The target is N6-Methyl-AMP deaminase from Gnathostomata: MEAGQQWPGKTDFYLQLPKVELHAHLNGSISSSTMKKLIAKKPHLNVHGHMTMIDKGKKRTLQECFQMFQVIHQLTTSAEDILMVTKDVIKEFADDGVKYLELRSTPREENATGMTRKTYVESVLEGIKQCKQENLDIDVRYLMAIDRRGGPTIARETVELAKEFFLSTENTVLGLDLSGDPTIGQAKDFLEPLLEAKKAGLKLALHLAEIPNREKETELLLGLLPDRIGHGTFLSASEAGAPDQVDFVRQHQIPLDR

The starting binder is a nanobody, numbered sequentially along its chain: QVQLVESGGGLVQAGGSLRLSCAASGFTFSNYIMAWFRRAPGKEREFVAAIIVSADSTFYTDSVKGRFTISRDHAKNTVSLQMNSLRPEDTAVYYCAALSTSGGEIDESNADYWGQGTRVTVSA

Here is the predicted structure of the unmutated complex.
């Protein structure tokens, strides 16, 4: 009842259904326990004030979200940090009963530590590999997000990394995402790299129609026939989406992730 | 129009094997989670097996682990359930389902499409 441990028989039956997690962002999945480990390794950073301002379960303003992401980037600056964070996140999902996890993140570099986008990705993949070697009962796949701020050059680099590791990791790298601030960058700058990725066998899980009045961008990206669409809130024929975009999604039976 | 059509059911003796097939038309199942559910006489429909088609990741209810294998054939747009070492308690109508989930439990309430079912009877 109140203790939550009345489960020795009934809860076991209830927990037999497998759970899947298709939307986990690495940085957004970091627990307070893992944050404490990161802070302890970097005592010279003045992040404690920001952490006490961020209350669990509290609705966040846009500015508070921005500050949280900046804190996370300050704390995760080396390949070692990425490895630890990846393993902790996977273990915590497994403890929560998740049996299939698609983990996504935007590869980044950090000159101060020598971490490159490639070594970032290698650290994520090593974390996945080590969790498998520890016999955690969870199947983990990785989606590389294209950083919209980097324009077509970073988009091509990201796709080339995804293609390289798709071939070498026996399907651990599953595909690509296009996420982040939808007001940054132009969709046309990402079409050619994303099409190349699709031709190479990578899956496209694209975040589309996240804000109103982006009908041209949505039209261009839907033309790629993505394997999955994140959000889709503004595909409505009456406001954000043109009627043909709603019909296109229905006609091609593209599943919407919520 | 979307259709899921099951086949391969029948009568079999305990210890025997059957292979169920689910043919999909009107959609590309590689974008879905494909699952088998079953309903035994007098009981509610229950989860049996699922496959995340894009990743070939498979899941089974405990009572069928090691005996049943779910697989897919992209060229034929089909999903199969190989059932070995069958027991009388496996007797049920077996249903193929397609789930477009954003996360959470693989549960019949999340299924977008269902087949009509195929009957499997396992005699002692």
């Amino acid at each position: 009842m109140e203790a939550g441990q009345q489960w020795p028989g009934k809860t076991d039956f209830y927990l037999q259904l497998p759970k899947v997690e298709l939307h986990a962002h690495l940085n957004g999945s970091i627990s307070s326990s893992t944050m404490k480990k990161l802070i302890a390794k970097k005592p010279h950073l003045n992040v404690h004030g920001h952490m006490t301002m961020i209350d669990k379960g509290k609705k966040r303003t846009l500015q508070e979200c921005f500050q949280m992401f900046q804190v996370i980037h300050q704390l995760t600056t080396s390949a070692e940090d990425i490895l630890m964070v990846t393993k902790d996140v996977i273990k915590e999902f497994a403890d929560d009963g998740v049996k299939y996890l698609e983990l996504r993140s935007t590869p980044r570099e950090e000159n101060a530590t020598g971490m490159t986008r490639k070594t970032y990705v290698e650290s994520v993949l090593e974390g996945i590999k080590q969790c498998k070697q520890e016999n955690l009962d969870i199947d983990v796949r990785y989606l590389m997000a294209i950083d919209r701020r980097g324009g077509p050059t970073i988009a091509r680099e990201t796709v080339e990394l995804a293609k390289e590791f798709f071939l070498s990791t026996e399907n651990t790298v599953l595909g690509l995402d296009l996420s982040g601030d939808p007001t940054i960058g132009q969709a046309k700058d990402f079409l050619e790299p994303l099409l190349e990725a699709k031709k190479a066998g990578l899956k496209l899980a694209l975040h589309l129609a996240e804000i109103p009045n982006r009908e041209k961008e949505t039209e261009l990206l839907l033309g790629l026939l993505p394997d999955r669409i994140g959000h889709g809130t503004f595909l409505s024929a009456s406001e954000a989406g043109a009627p043909d975009q709603v019909d296109f999604v229905r006609q091609h039976q593209i599943p919407l992730d919520r | 129009q979307v259709q899921l059509v099951e086949s391969g059911g029948g009568l079999v003796q305990a210890g025997g094997s059957l292979r169920l097939s689910c043919a999909a038309s009107g959609f590309t199942f590689s974008n879905y989670i494909m699952a088998w559910f079953r309903r035994a006489p007098g009981k509610e429909r229950e989860f049996v097996a699922a496959i995340i088609v894009s990743a070939d990741s498979t899941f089974y209810t405990d009572s069928v682990k090691g005996r049943f294998t779910i697989s897919r054939d992209h060229a034929k747009n089909t999903v199969s359930l190989q059932m070995n070492s069958l027991r009388p308690e496996d007797t049920a109508v077996y249903y193929c389902a397609a789930l477009s989930t954003s996360g959470g439990e693989i549960d019949e309430s999340n299924a977008d499409y269902w087949g009509q079912g195929t009957r499997v009877t396992v005699s002692a």

All structures and binding effects described here are computed predictions, not measurements.

## Trial 1: Ile52 and Gly104

Is a binder with tryptophan in place of Ile52 and tyrosine in place of Gly104 predicted to be stronger, weaker or unchanged?

Result: Far weaker in the prediction. The starting design remains the current lead.

In the lead, Ile52 of the CDR2 loop rests against target Tyr100, while Gly104 of CDR3 forms a backbone-to-backbone hydrogen bond with target Val20. The variant cannot be placed reliably on the target. Either large ring could be crowding the interface.

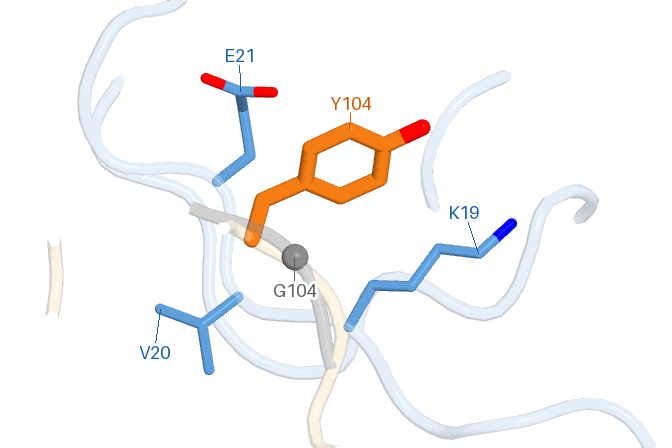
Tyrosine in place of Gly104, with the old residue gray, the new one orange, and target Lys19, Val20 and Glu21 blue. Here and below, any dashes link polar atoms that lie close in one sampled model; the text follows the consensus of the predictions, so the two can differ.

## Trial 2: Gly26

Does aspartate in place of Gly26 push predicted affinity up or down?

Result: Neither, it seems, so the change is dropped.

This CDR1 glycine only grazes target Gln253. The aspartate hydrogen-bonds to that residue through its backbone, which apparently adds little.

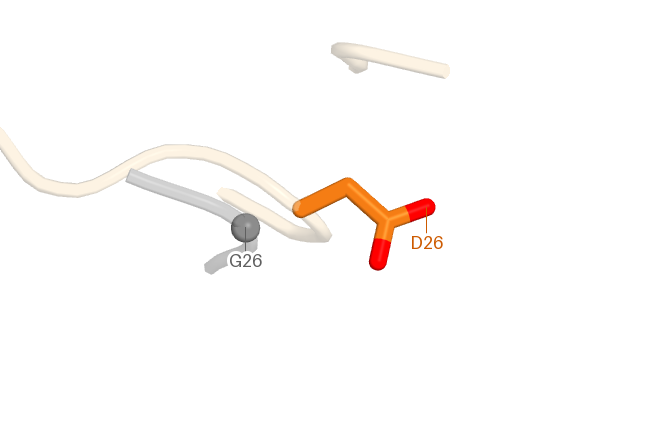
Aspartate in place of Gly26, with no target residue near enough to draw.

## Trial 3: Asn31, Ile52 and Ser102

Do valine in place of Asn31, leucine in place of Ile52 and alanine in place of Ser102 enhance affinity over the current lead?

Result: No, predicted affinity is diminished, and the lead stands.

Ser102 in CDR3 hydrogen-bonds to target His23 and Arg258 and lies against Asp257, whereas alanine, lacking the hydroxyl, just brushes His23. In CDR1, valine gives up most of Asn31's contact with target Asp227 and Pro255. Leu52 still meets target Tyr100. The lost contacts may explain the decline, but no single change can be blamed.

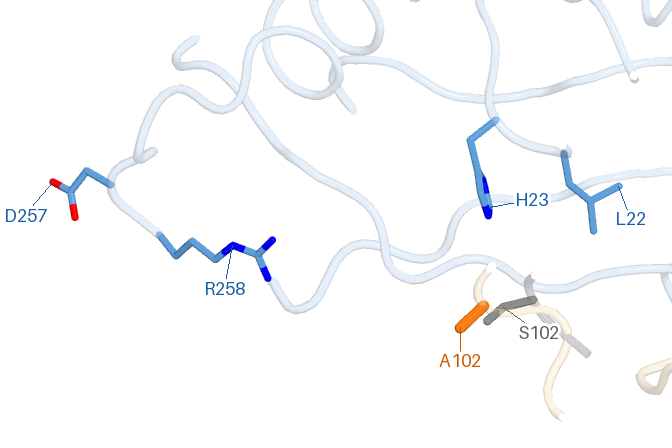
Alanine in place of Ser102, beside target Leu22, His23, Asp257 and Arg258.

## Trial 4: Ile33 and Ile52

Do lysine in place of Ile33 and tryptophan in place of Ile52 compromise binding?

Result: Yes, predicted binding suffers severely. Neither is kept.

Ile33 in CDR1 lightly touches target Val20, and Ile52 sits against target Tyr100. With both replaced, no dependable complex emerges. Tryptophan at 52 has now appeared in two such collapses, although a lysine charge near a nonpolar valine could also hurt.

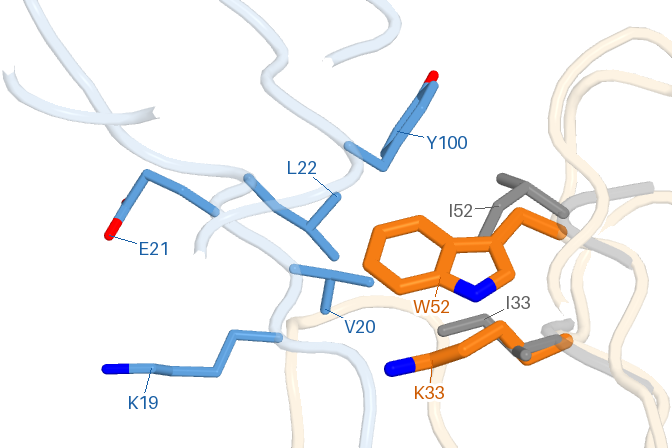
Trp52 and Lys33, overlaid on the earlier pose, near target Val20, Leu22 and Tyr100.

## Trial 5: Tyr113

What happens to binding with asparagine in place of Tyr113?

Result: Predicted binding stays put, as does the current lead.

This CDR3 tyrosine hydrogen-bonds to target Gln253, while the shorter asparagine makes no lasting contact. As in trial 2, a bond to Gln253 seems to count for little.

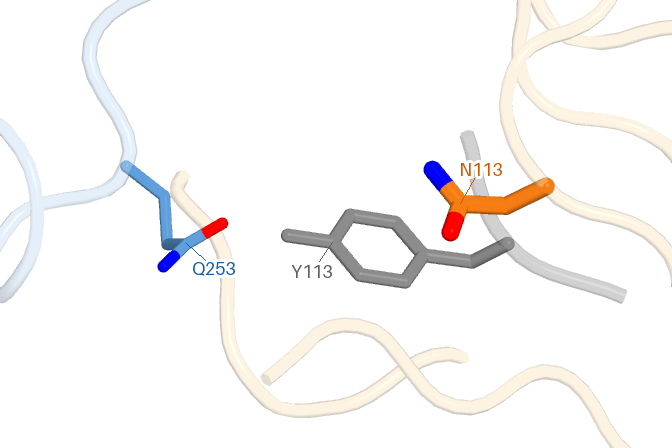
Asparagine in place of Tyr113, with target Gln253.

## Trial 6: Ile33

Should tryptophan in place of Ile33 be a priority when choosing binders to make?

Result: No, modelled binding falls, so isoleucine stays.

Tryptophan turns a glancing contact with target Val20 into packing against Val20 and Leu22. Elsewhere, binder Phe27 loses target Gln253 and binder Glu105 loses target Leu17. Making room for the ring may disturb the wider fit.

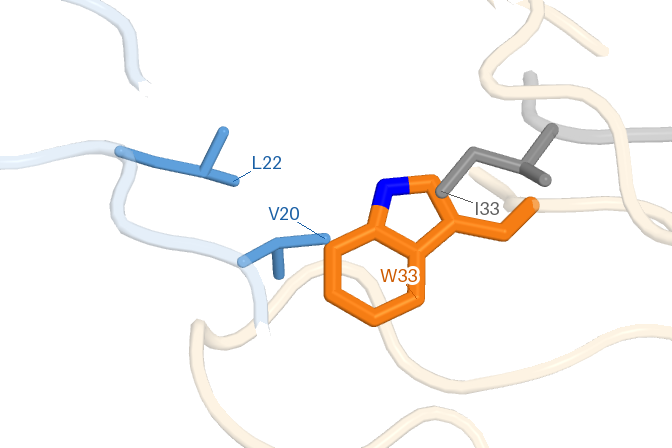
Tryptophan in place of Ile33, beside target Val20 and Leu22.

## Trial 7: Glu105

Is tyrosine in place of Glu105 affinity-enhancing, affinity-reducing or neutral?

Result: Affinity-enhancing, by prediction. This variant becomes the current lead.

The CDR3 glutamate leans on target Leu17 alone, while tyrosine also reaches Tyr14 and Lys19. An uncharged ring probably suits this patch, where even the lysine offers a hydrocarbon stem to pack against.

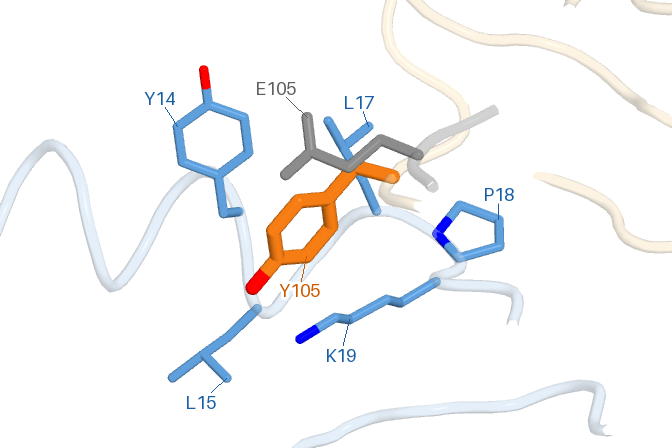
Tyrosine in place of Glu105, among target Tyr14, Leu17 and Lys19.

## Trial 8: Asn31 and Gly104

Which way does affinity move with tryptophan in place of both Asn31 and Gly104?

Result: Down, in the model. Both changes are discarded.

In the current lead, Asn31 hydrogen-bonds to the backbone of target Arg228. Trp31 trades that bond for packing against target Asp227 and Arg228, and Trp104 keeps the backbone bond to target Val20. These contacts do not clearly explain the loss.

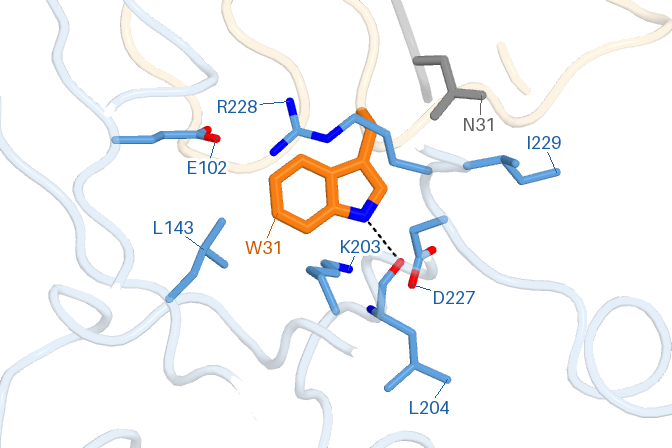
Tryptophan in place of Asn31, near target Lys203, Asp227 and Arg228.

## Trial 9: Tyr105

Does leucine in place of Tyr105 enhance affinity over the current lead?

Result: No, computed affinity is comparable. Tyrosine is retained.

Leucine holds on to target Leu17 and Lys19 but lets go of Tyr14. Covering the first two thus seems to be what matters, and it need not take an aromatic ring.

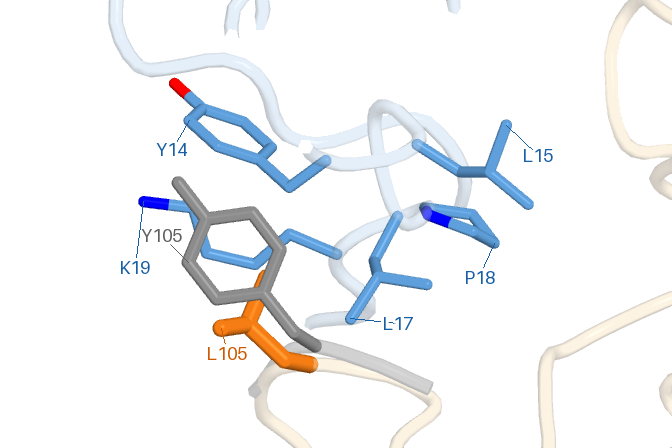
Leucine in place of Tyr105, with target Tyr14, Leu17 and Lys19.

## Trial 10: Gly104 and Tyr105

Is binding compromised by alanine in place of Gly104 and tryptophan in place of Tyr105?

Result: Yes, it is predicted to weaken, so the lead is unchanged.

Ala104 preserves the backbone bond to target Val20, but Trp105 meets only target Lys19, losing Tyr14 and Leu17. Uncovering Leu17 could be the cost, or position 104 may tolerate even a methyl group poorly. This trial cannot separate the two.

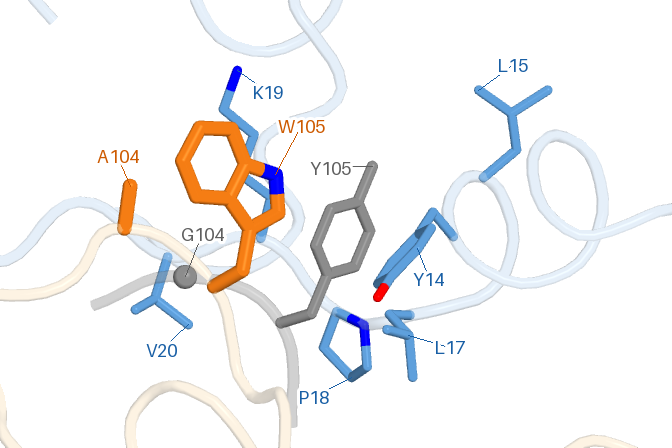
Trp105 and Ala104 alongside target Tyr14, Leu17, Lys19 and Val20.

## Trial 11: Ile52

What does glutamate in place of Ile52 do to binding?

Result: Predicted binding decreases sharply. Isoleucine stays.

With a carboxylate replacing the hydrocarbon against target Tyr100, the model finds no convincing binding position. Burying a charge there is probably costly. Because this change comes alone, it shows that position 52 itself is sensitive.

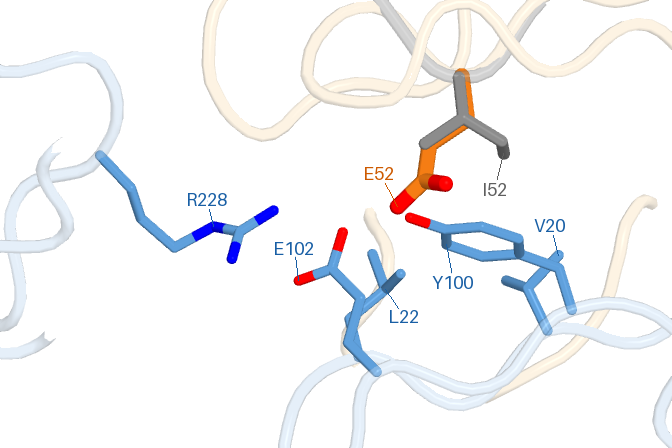
Glutamate in place of Ile52, overlaid on the earlier pose, near target Tyr100, Glu102 and Arg228.

## Trial 12: Ile106

Does proline in place of Ile106 deserve priority?

Result: No, expected binding falls steeply, and the change is set aside.

Ile106 in CDR3 nestles against target Pro18 and Val20 and makes a backbone hydrogen bond with Pro18. Proline has no amide hydrogen to donate, and only the Val20 packing survives. The binder shifts: its Tyr105 and Asp107 leave target Leu17, while its framework residues Phe37 and Arg45 find new contacts that apparently cannot compensate.

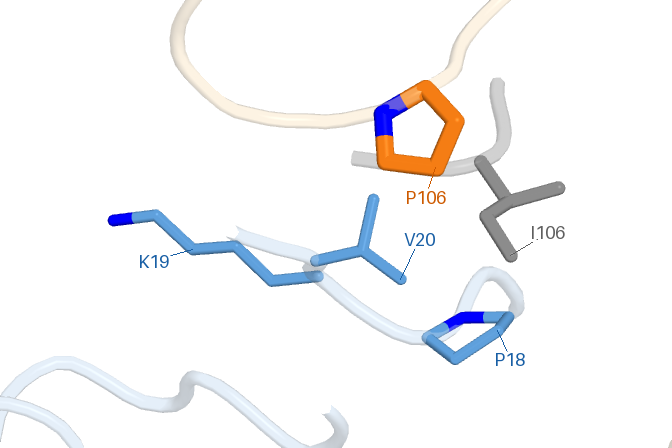
Proline in place of Ile106, with the old binder overlaid on the new pose, beside target Pro18, Lys19 and Val20.

## Trial 13: Phe29, Ser57 and Asp107

Taken together, are serine in place of Phe29, threonine in place of Ser57 and serine in place of Asp107 affinity-enhancing, affinity-reducing or neutral?

Result: Affinity-enhancing, as modelled. All three join Tyr105 in the current lead.

In CDR2, Thr57 keeps serine's contact with target Tyr100 and hydrogen bond to Asp139, adding packing against Asp139 and a bond to Arg141. Its methyl group may help orient the hydroxyl. Ser29 in CDR1 skims target Pro255 and Leu256, where phenylalanine had no consistent contact, and Ser107 in CDR3 eases off target Leu17. The binder also repositions, and its Asn77 bonds to target Gln253. Thr57 is a plausible contributor, but the gain belongs to the set.

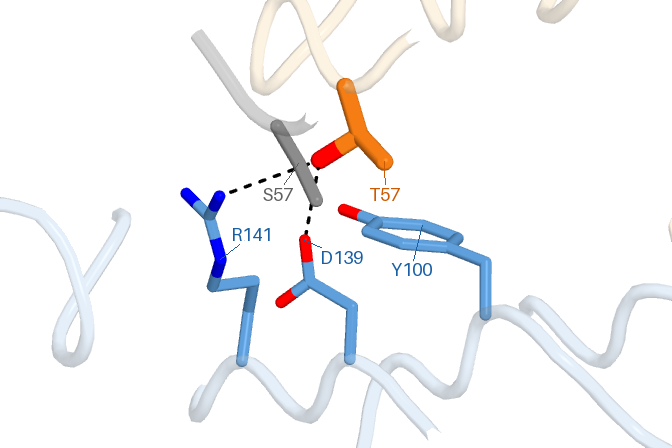
Threonine in place of Ser57, with target Tyr100, Asp139 and Arg141.

## Trial 14: Phe59, Gly103 and Gly104

Does affinity go up or down with aspartate in place of Phe59 and leucine in place of both Gly103 and Gly104?

Result: Far down, according to the prediction. None is carried forward.

Phe59 in CDR2 lies against target Pro18, Lys99 and Tyr100. Gly103 brushes target Val20 and Glu21, next to Gly104's backbone bond. The variant has no trustworthy docked arrangement, perhaps because a charge replaces a well-packed ring, because the leucines crowd CDR3, or both.

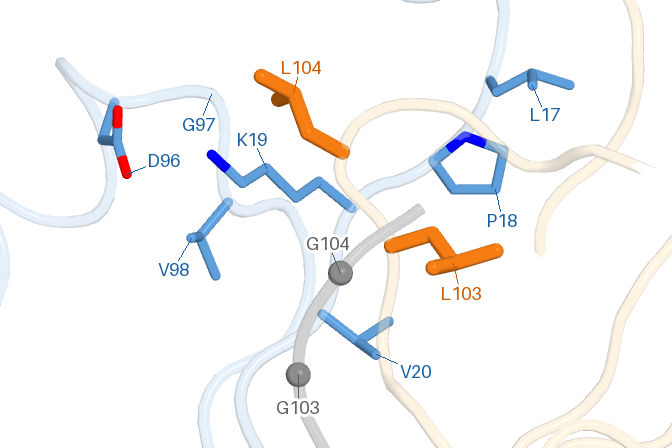
Leu103 and Leu104, overlaid on the earlier pose, near target Pro18, Lys19, Val20 and Gly97.

## Trial 15: Ile52

Does glycine in place of Ile52 enhance affinity over the current lead?

Result: No, predicted affinity is greatly diminished. The lead holds.

Removing the side chain that meets target Tyr100 leaves the binder's placement uncertain. Glycine adds neither bulk nor charge, so the isoleucine's packing, or its restraint on the loop, appears to be needed.

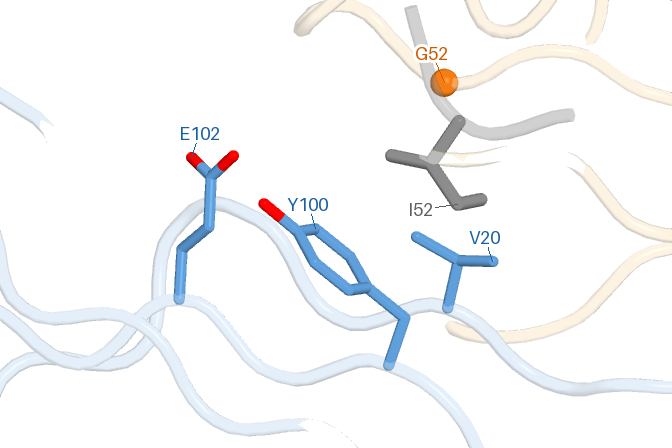
Glycine in place of Ile52, with target Val20, Tyr100 and Glu102.

## Trial 16: Asn31 and Tyr32

Do isoleucine in place of Asn31 and proline in place of Tyr32 compromise binding?

Result: No, they are a predicted improvement, and both are kept.

Asn31 by now only grazes target Pro255, and Ile31 has no stable contact. Tyr32 touches target Leu22, Arg228 and Asp257 and hydrogen-bonds to the last, whereas Pro32 retains just Leu22. Meanwhile, binder Ser54 gains a hydrogen bond to target Arg228. Proline may stiffen CDR1, or losing the tyrosine may free Arg228, but the contacts alone do not account for the gain.

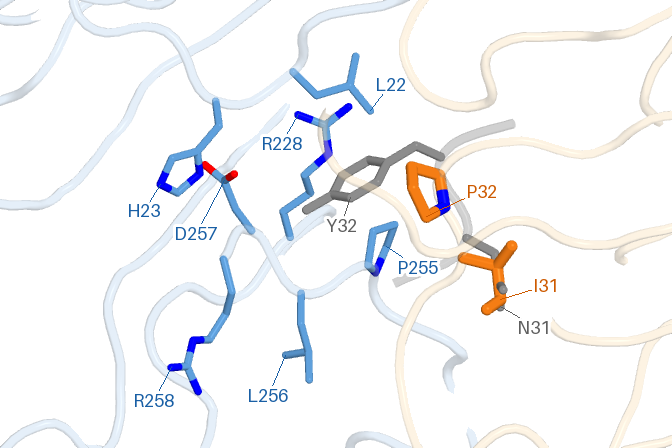
Pro32 and Ile31 near target Leu22, Arg228, Pro255 and Asp257.

## What this target wants

The best design comes from trial 16 and is predicted to bind far better than the start. It carries Ser29, Ile31, Pro32, Thr57, Tyr105 and Ser107: QVQLVESGGGLVQAGGSLRLSCAASGFTSSIPIMAWFRRAPGKEREFVAAIIVSADTTFYTDSVKGRFTISRDHAKNTVSLQMNSLRPEDTAVYYCAALSTSGGYISESNADYWGQGTRVTVSA

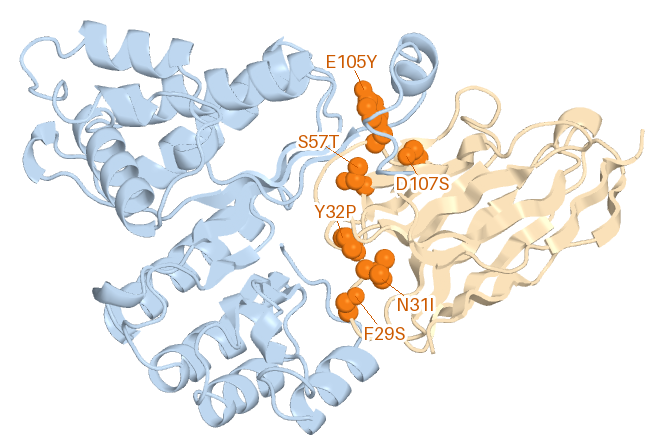
The final complex, with the target pale blue, the binder pale orange and the changed side chains as orange spheres.

The predictions favor a CDR3 that pairs backbone to backbone with the target: binder Ser102, Gly104 and Ile106 bond to target Leu22, Val20 and Pro18, respectively. At binder position 105, they favor an uncharged side chain that covers target Leu17 and Lys19, with tyrosine and leucine serving about equally.

The other anchor is target Tyr100, surrounded by binder Ile52, Ala55, Thr57 and Phe59. Position 52 appears to need a medium-sized hydrophobic side chain. Small hydroxyl-bearing residues suit the charged surroundings, with binder Thr57 bonding to target Asp139 and Arg141, and binder Ser54 to target Glu102 and Arg228. Thr57 and Pro32 are supported only together with their companion changes.

The predictions argue against glutamate or glycine at 52, proline at 106 and tryptophan at 33. Every variant replacing Gly104 also fares worse, though always alongside other changes, so glycine is the safer choice there. Hydrogen bonds to target Gln253 seem to offer little.